# Editing a nanobody against a HigA antidote protein

A protein surface that mixes greasy side chains, acidic groups and exposed backbone poses a chemical problem: a binder must cover the nonpolar parts without stranding the polar ones. This site lies on a HigA family addiction module antidote protein from unclassified Xanthomonadales. All structures and outcomes here were computed, not measured.

Target sequence: MATINKQRPPVHPGDILAEEFLLPMHMSQYRLAKECQMSPRHVNELVKRLRAVTAPTALALGKFFGVDPQWWMNLQSHYELELARRSTVVAKKVARVKPFANAA

Starting nanobody: EVQLVESGGGLVQAGESLRLSCAASGSTSGIIESGWYRQPPGKQREGVAAIVGDNNKFYAESVKGRFAISKANAKNTVYLQMNSLRPEDTAVYYCKVLVDIESYWGQGTQVTVSS

This is the structural model for those sequences.
Amino acid sequence: MATINKQRPPVHPGDILAEEFLLPMHMSQYRLAKECQMSPRHVNELVKRLRAVTAPTALALGKFFGVDPQWWMNLQSHYELELARRSTVVAKKVARVKPFANAA
Amino acid sequence: EVQLVESGGGLVQAGESLRLSCAASGSTSGIIESGWYRQPPGKQREGVAAIVGDNNKFYAESVKGRFAISKANAKNTVYLQMNSLRPEDTAVYYCKVLVDIESYWGQGTQVTVSS
């Protein structure tokens, strides 16, 4: 049985925006930018995984698509946490943290 | 995990209608988007229609005014009403749902429209 590679990049909210919303709806980045009061560059950077979804962006996307803005923020949080879990620098720092019950 | 089963495909004449159904089972709470895609012979899969959130419906330009997407939440079922069918609507039609960051797909149902 072949082993499935588990080292895929974490899913960025921009991946979801592009592949699950824009592509199926045949919606251009320019139209999304116009409808959401964002610059075309802002939308492009989201799609290219170069920009985080912030609360203002989540509110705009949520209103436009009819989805709870919290869901967009959750996607961003999941991405950031998964990225941090894969960081050896972060892992070394966290290894020094003791649970409250064991703290001196 | 979500399992999707499409039904309602078949062979029809141009101008006729078909209604596709997609029954979802498993962990169906938290569906963000439900939609229909199609893959015409020898072409890439393309989006056809989607419901986002409770009631926002989106359609490919080629099907606007002819196709209608709907859902019955009590049955965990999504429908695609396809009216005024044309030979270019011939494709395998797939149901898809998005739950969090995971997409789940049905196995597809063939729609063939003869002239």
């Amino acid at each position: 049985m072949a082993t499935i590679n588990k080292q895929r990049p974490p899913v960025h909210p921009g991946d979801i925006l592009a592949e699950e919303f824009l592509l199926p709806m045949h919606m251009s980045q320019y139209r999304l930018a116009k409808e959401c009061q964002m610059s075309p560059r802002h939308v492009n950077e989201l799609v290219k995984r170069l920009r985080a979804v912030t609360a203002p962006t989540a509110l705009a996307l949520g209103k436009f698509f009819g989805v709870d803005p919290q869901w967009w923020m959750n996607l961003q949080s999941h991405y950031e946490l998964e990225l941090a879990r894969r960081s050896t620098v972060v892992a070394k720092k966290v290894a020094r943290v003791k649970p409250f019950a064991n703290a001196a | 995990e979500v399992q999707l089963v499409e039904s309602g495909g078949g062979l029809v004449q141009a101008g006729e209608s078909l209604r596709l159904s997609c029954a979802a089972s498993g962990s169906t709470s938290g569906i963000i988007e439900s939609g229909w895609y199609r893959q015409p012979p020898g072409k890439q899969r393309e989006g056809v229609a989607a419901i986002v959130g409770d009631n926002n419906k989106f359609y490919a330009e080629s099907v606007k005014g002819r196709f209608a997407i709907s859902k019955a939440n009590a049955k965990n079922t999504v429908y695609l009403q396809m009216n005024s069918l044309r030979p270019e609507d011939t494709a395998v039609y797939y149901c898809k749902v998005l739950v969090d960051i995971e997409s789940y797909w049905g196995q597809g149902t063939q729609v063939t429209v003869s002239s």

Numbering is sequential along each chain, without an antibody scheme. Each step edited the template, the best design so far, and was compared with it. Edited positions always belong to the binder.

## Step 1: E to R at position 33, N to D at 56, K to N at 96

E33 in CDR1 lay near the target's like-charged E20, with which K96 in CDR3 formed a salt bridge. N56 in CDR2 hydrogen-bonded to the target's F65 backbone. The variant underperformed in silico and could not be placed reliably. Losing the salt bridge may have contributed.

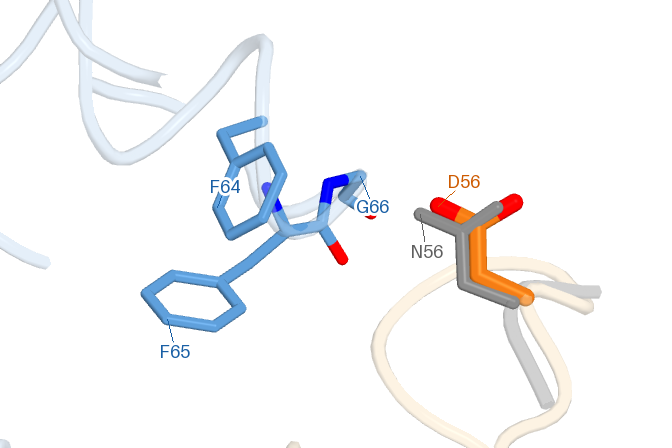
N to D at position 56 near F64, F65 and G66, with the old side chain gray, the new one orange and target residues blue. Dashes in these pictures mark polar contacts in a single prediction; the text goes by what most predictions agree on, which may be fewer bonds.

## Step 2: V to Y at position 52, F to V at 58, L to Y at 98

In CDR2, V52 rested against the target's F21 and F65, and F58 against M25 and M27. L98 in CDR3 met the target's E20 and W71. The modelled interface deteriorated, leaving no dependable pose. Any of these size changes could have disturbed the fit.

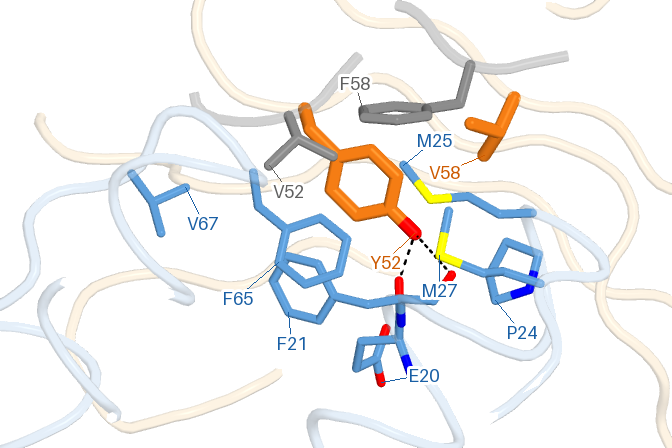
V to Y at position 52 and F to V at 58, near target F21, M25, M27 and F65.

## Step 3: D to I at position 100

D100 in CDR3 only grazed the target's W71 and L75. The edit was expected to give a weaker binder, and its placement was uncertain. Despite those nonpolar neighbours, this position may prefer a polar residue.

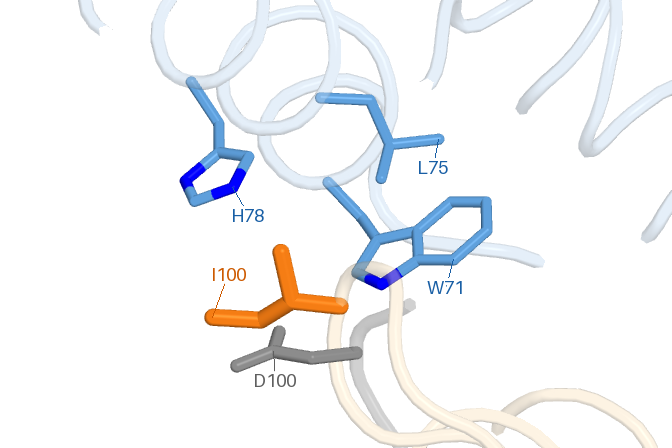
D to I at position 100, near target W71, L75 and H78.

## Step 4: E to Y at position 33, G to R at 53, S to A at 103

E33 faced the target's E20, to which S103 in CDR3 hydrogen-bonded. G53 in CDR2 brushed the target's G66 and V67. This combination underperformed in silico, without a trustworthy pose. Added bulk or the missing hydroxyl could be responsible.

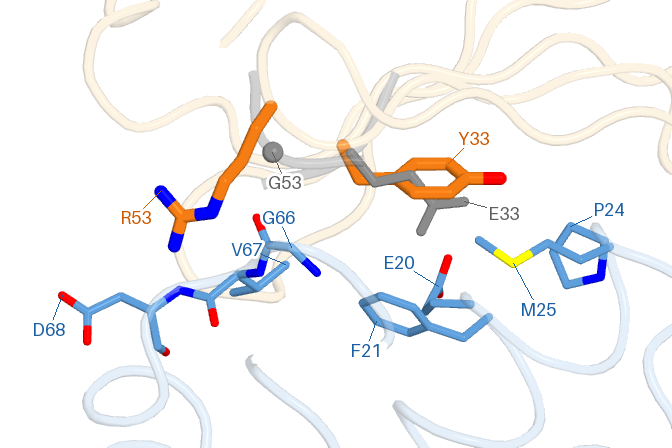
E to Y at position 33 and G to R at 53, laid onto the template's pose near target E20, F21, G66 and V67.

## Step 5: L to V at position 98

L98 lay against the target's E20 and W71. With valine, the modelled interface deteriorated and the pose became uncertain. The shorter side chain probably could not span the same space.

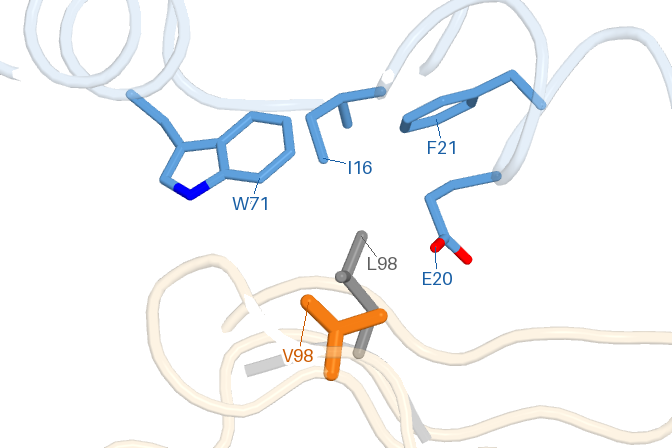
L to V at position 98, near target I16, E20, F21 and W71.

## Step 6: V to I at position 52, N to L at 56, S to H at 103

V52 touched the target's F21 and F65, while N56 and S103 hydrogen-bonded to its F65 backbone and E20, respectively. A weaker binder was predicted, with no reliable placement. Disrupted hydrogen bonding is one possible cause.

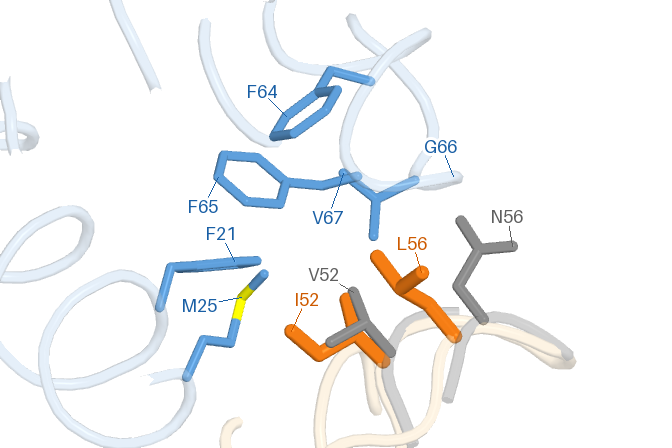
V to I at position 52 and N to L at 56, near target F21, F65 and G66.

## Step 7: E to L at position 33

E33 held its negative charge close to the target's E20. The leucine variant outperformed in silico and became the template. L33 only skimmed the target's E20 and F21, so the gain probably came more from relieving repulsion than from new packing.

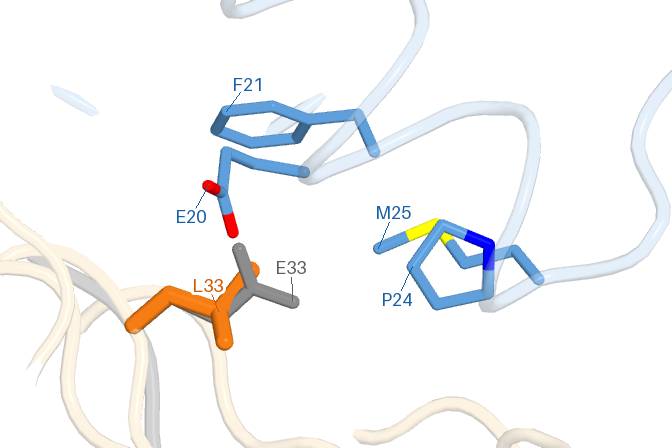
E to L at position 33, near target E20, F21, P24 and M25.

## Step 8: I to K at position 32, V to L at 52, D to V at 100

I32 in CDR1 leaned on the target's W71, V52 met its F21, M25 and F65, and D100 grazed its W71 and L75. The modelled interface deteriorated sharply, and no convincing pose emerged. Putting a charge into a nonpolar contact may have been part of the cost.

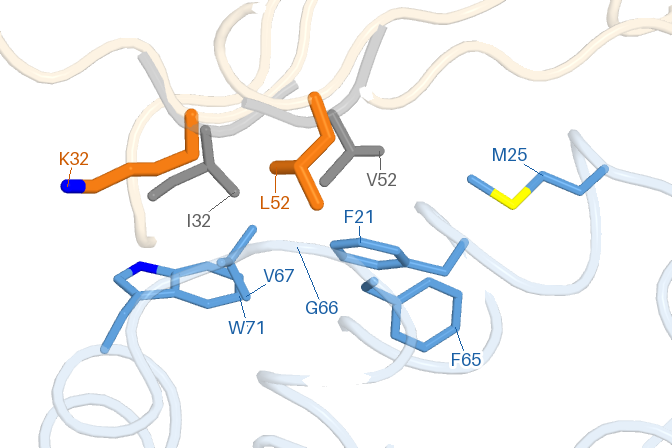
V to L at position 52 and I to K at 32, laid onto the template's pose near target F21, F65 and W71.

## Step 9: D to N at position 100

D100 lightly touched the target's W71 and L75. Predicted binding was essentially unchanged, and the template stayed. N100 made the same faint contacts, suggesting that the charge mattered little.

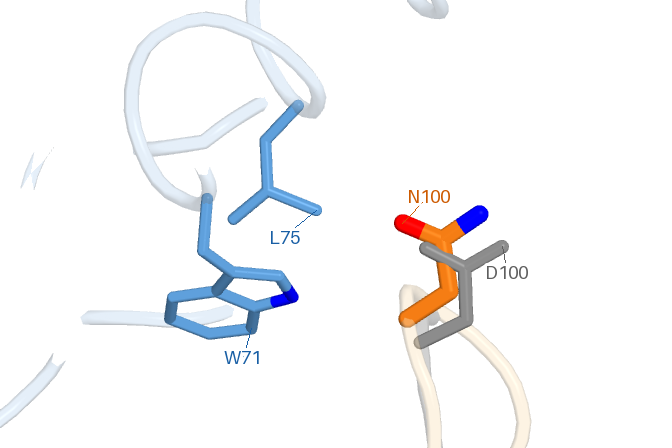
D to N at position 100, near target W71 and L75.

## Step 10: F to L at position 58

F58 lay against the target's M25. The variant was expected to be a weaker binder and lacked a dependable pose. An aromatic face probably covers methionine better than the smaller leucine does.

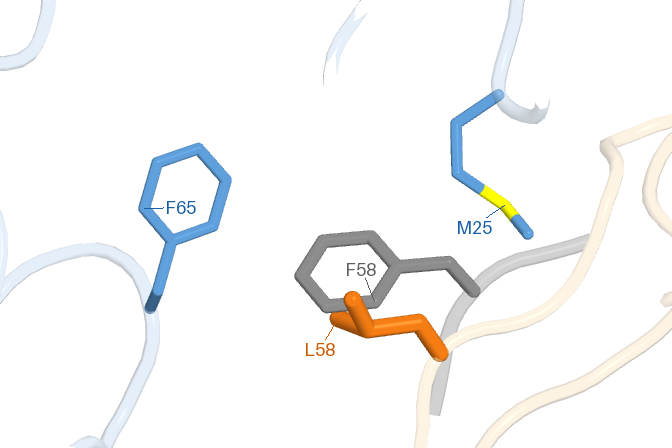
F to L at position 58, near target M25 and F65.

## Step 11: I to L at position 32

I32 contacted the target's W71. Its isomer underperformed in silico, although L32 reached the target's F21 and V67 as well as W71. The contacts do not explain this loss.

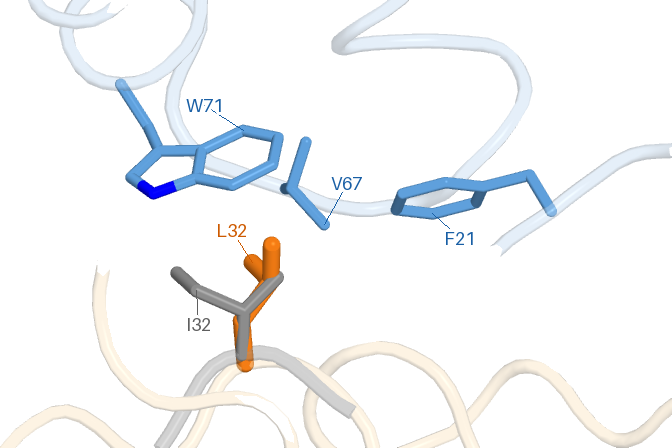
I to L at position 32, near target F21, V67 and W71.

## Step 12: I to V at position 32, N to L at 56, S to R at 103

I32 touched the target's W71, N56 bonded to its F65 backbone, and S103 to its E20. The modelled interface deteriorated. V32 met the target's V67 and W71, R103 formed salt bridges with its E19 and E20, and L33 settled against E20. L56 touched the target's F65 without the hydrogen bond, a loss that may have outweighed these gains.

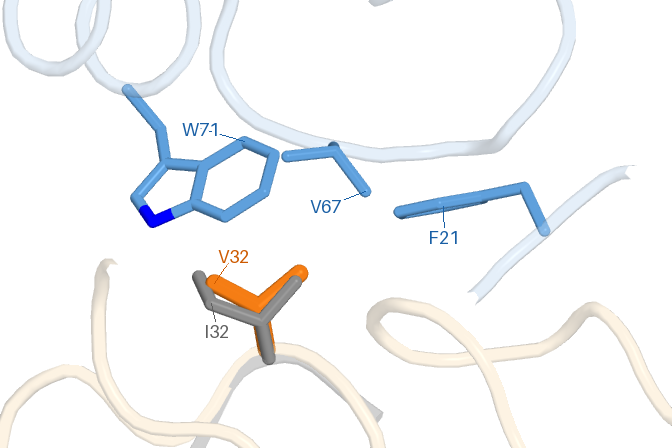
I to V at position 32, near target F21, V67 and W71.

## Step 13: L to A at position 33, F to L at 58, E to L at 102

L33 skimmed the target's E20 and F21, F58 covered its M25, and E102 in CDR3 had no steady contact. A much weaker binder was predicted, with no reliable pose. The edit at 58 had already been costly alone, and the others may have compounded it.

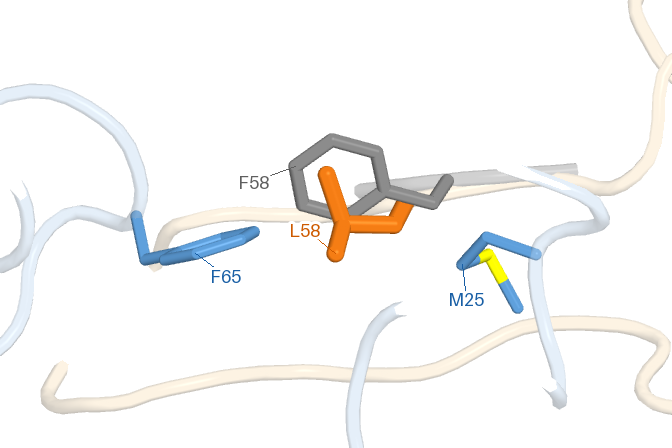
F to L at position 58, near target M25 and F65.

## Step 14: V to S at position 52, G to S at 53, D to G at 54

Within CDR2, V52 rested on the target's F21, M25 and F65, G53 brushed its G66, and D54 made no lasting contact. The modelled interface improved greatly, and all three edits entered the template.

S52 hydrogen-bonded to the backbone of the target's F65 and G66, S53 brushed its G66 and V67, and G54 bonded backbone to backbone with G66. N56 moved its hydrogen bond to the target's F64 backbone while resting on F65, and L33 gained contact with the target's M25. Small residues and glycine's flexibility probably let CDR2 pair with the exposed backbone, though no single edit can be credited.

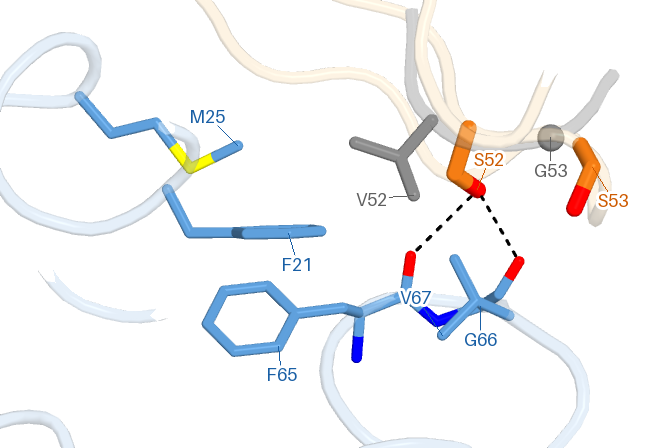
V to S at position 52 and G to S at 53, near target F65, G66 and V67.

## Step 15: G to N at position 30, D to N at 100, I to M at 101

G30 in CDR1 had no steady contact, D100 grazed the target's W71 and L75, and I101 in CDR3 met its V11 and I16. This variant outperformed in silico and became the template. N30 stayed free, N100 hydrogen-bonded through its backbone to the target's W71, and M101 reached its V11, L75 and H78. The edit at 100 had been neutral on an earlier template, so flexible methionine may have helped reseat CDR3, but its effect was not isolated.

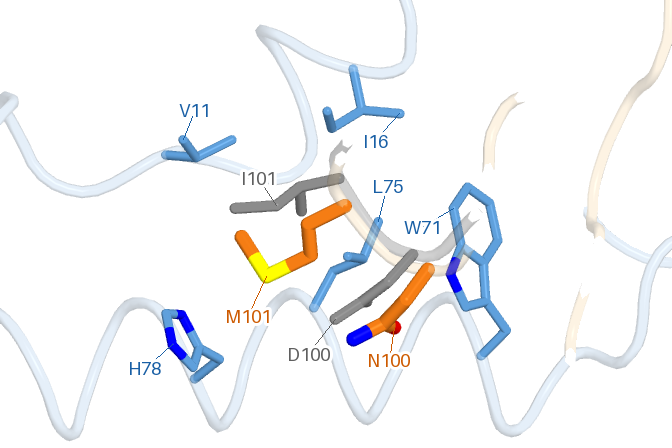
I to M at position 101 and D to N at 100, near target V11, W71, L75 and H78.

## Step 16: S to D at position 29

S29 in CDR1 made no persistent target contact. The variant performed about equally in silico and was not kept. D29 also stayed clear, which probably explains the indifference.

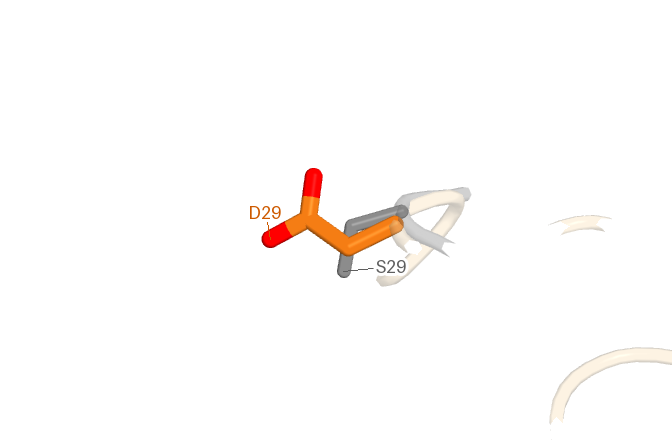
S to D at position 29, with no target residue close enough to draw.

## Step 17: S to Y at position 52, N to K at 56, M to F at 101

S52 bonded to the target's backbone at F65 and G66, and N56 at F64, while M101 touched its V11, L75 and H78. The variant was expected to be a far weaker binder. Y52 traded its hydrogen bonds for contact with the target's F21 and V67, K56 kept the bond to F64, and F101 left V11, adding W71 and N74. L33 lost the target's M25. Tyrosine's bulk may have unseated CDR2.

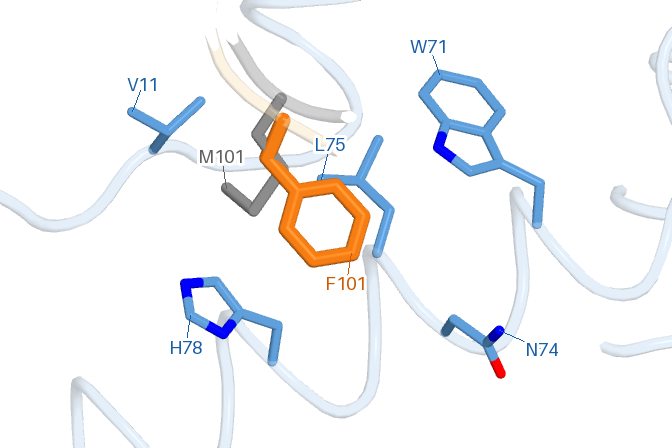
M to F at position 101, near target V11, W71, N74, L75 and H78.

## Step 18: S to D at position 29, K to T at 57, E to D at 102

None of these residues, in CDR1, CDR2 and CDR3 respectively, touched the target steadily. The modelled interface was comparable, and the template was retained. The replacements made no lasting contacts either, consistent with peripheral positions.

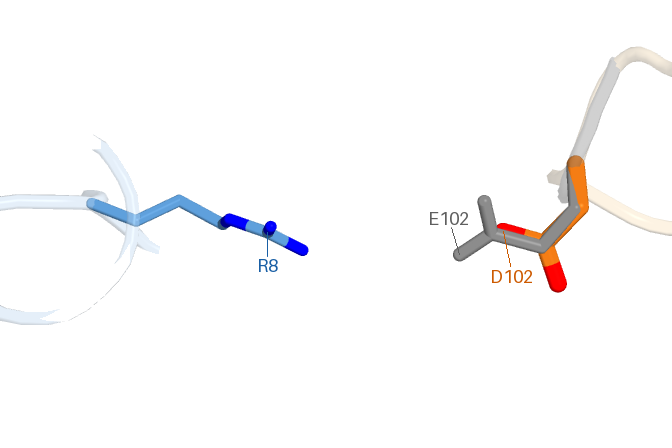
E to D at position 102, near target R8.

## Step 19: I to L at position 32, S to A at 52, N to L at 100

I32 met the target's V67 and W71, S52 bonded to its F65 and G66 backbone, and N100's backbone to its W71. The variant underperformed badly in silico. L32 kept only W71, while A52 and L100 touched the target's G66 and L75, respectively, without hydrogen bonds. L33 again lost the target's M25. The missing polar anchors probably contributed.

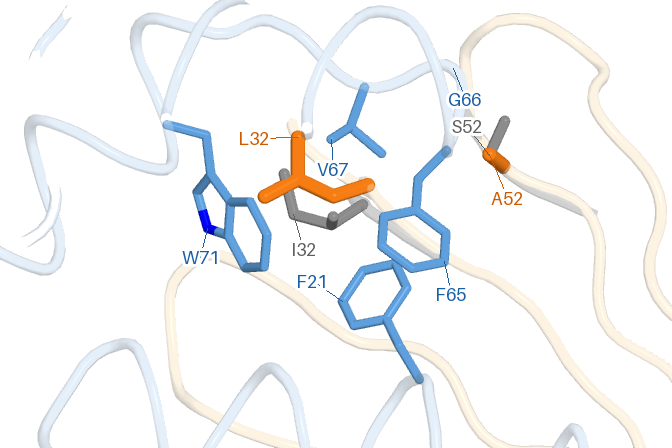
I to L at position 32 and S to A at 52, near target F65, G66, V67 and W71.

## The final design

The best design came from step 15, carrying the edits of steps 7, 14 and 15. It had a confidently modelled interface and was expected to be a far stronger binder than the start.

Final nanobody: EVQLVESGGGLVQAGESLRLSCAASGSTSNIILSGWYRQPPGKQREGVAAISSGNNKFYAESVKGRFAISKANAKNTVYLQMNSLRPEDTAVYYCKVLVNMESYWGQGTQVTVSS

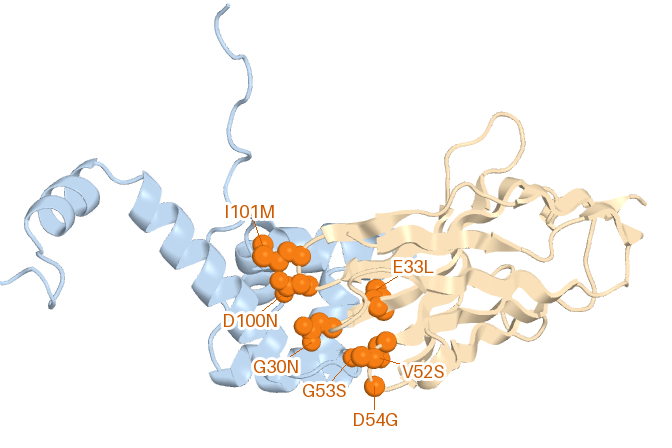
The final complex, with the target pale blue, the binder pale orange and side chains that differ from the start as orange spheres.

## What this target wants

The predictions favored small residues at binder positions 52 to 54, with a hydroxyl at 52, and a hydrogen-bond donor at 56, together pairing with the target's backbone from F64 to G66. Around the target's E20, they favored neutral L33 over an acid, with K96 and S103 retained as polar partners.

Nonpolar coverage came from the binder's I32 on V67 and W71, L33 on F21 and M25, framework Y37 on P24, F58 on M25 and F65, L98 on E20 and W71, and M101 on V11, L75 and H78. Binder position 100 fared best when polar.

The predictions argued against shrinking binder residues 58 or 98, swapping I32 even for leucine, or placing a branched hydrophobe at 100. Bulk at 52 also fared poorly, though it was only tried alongside other edits.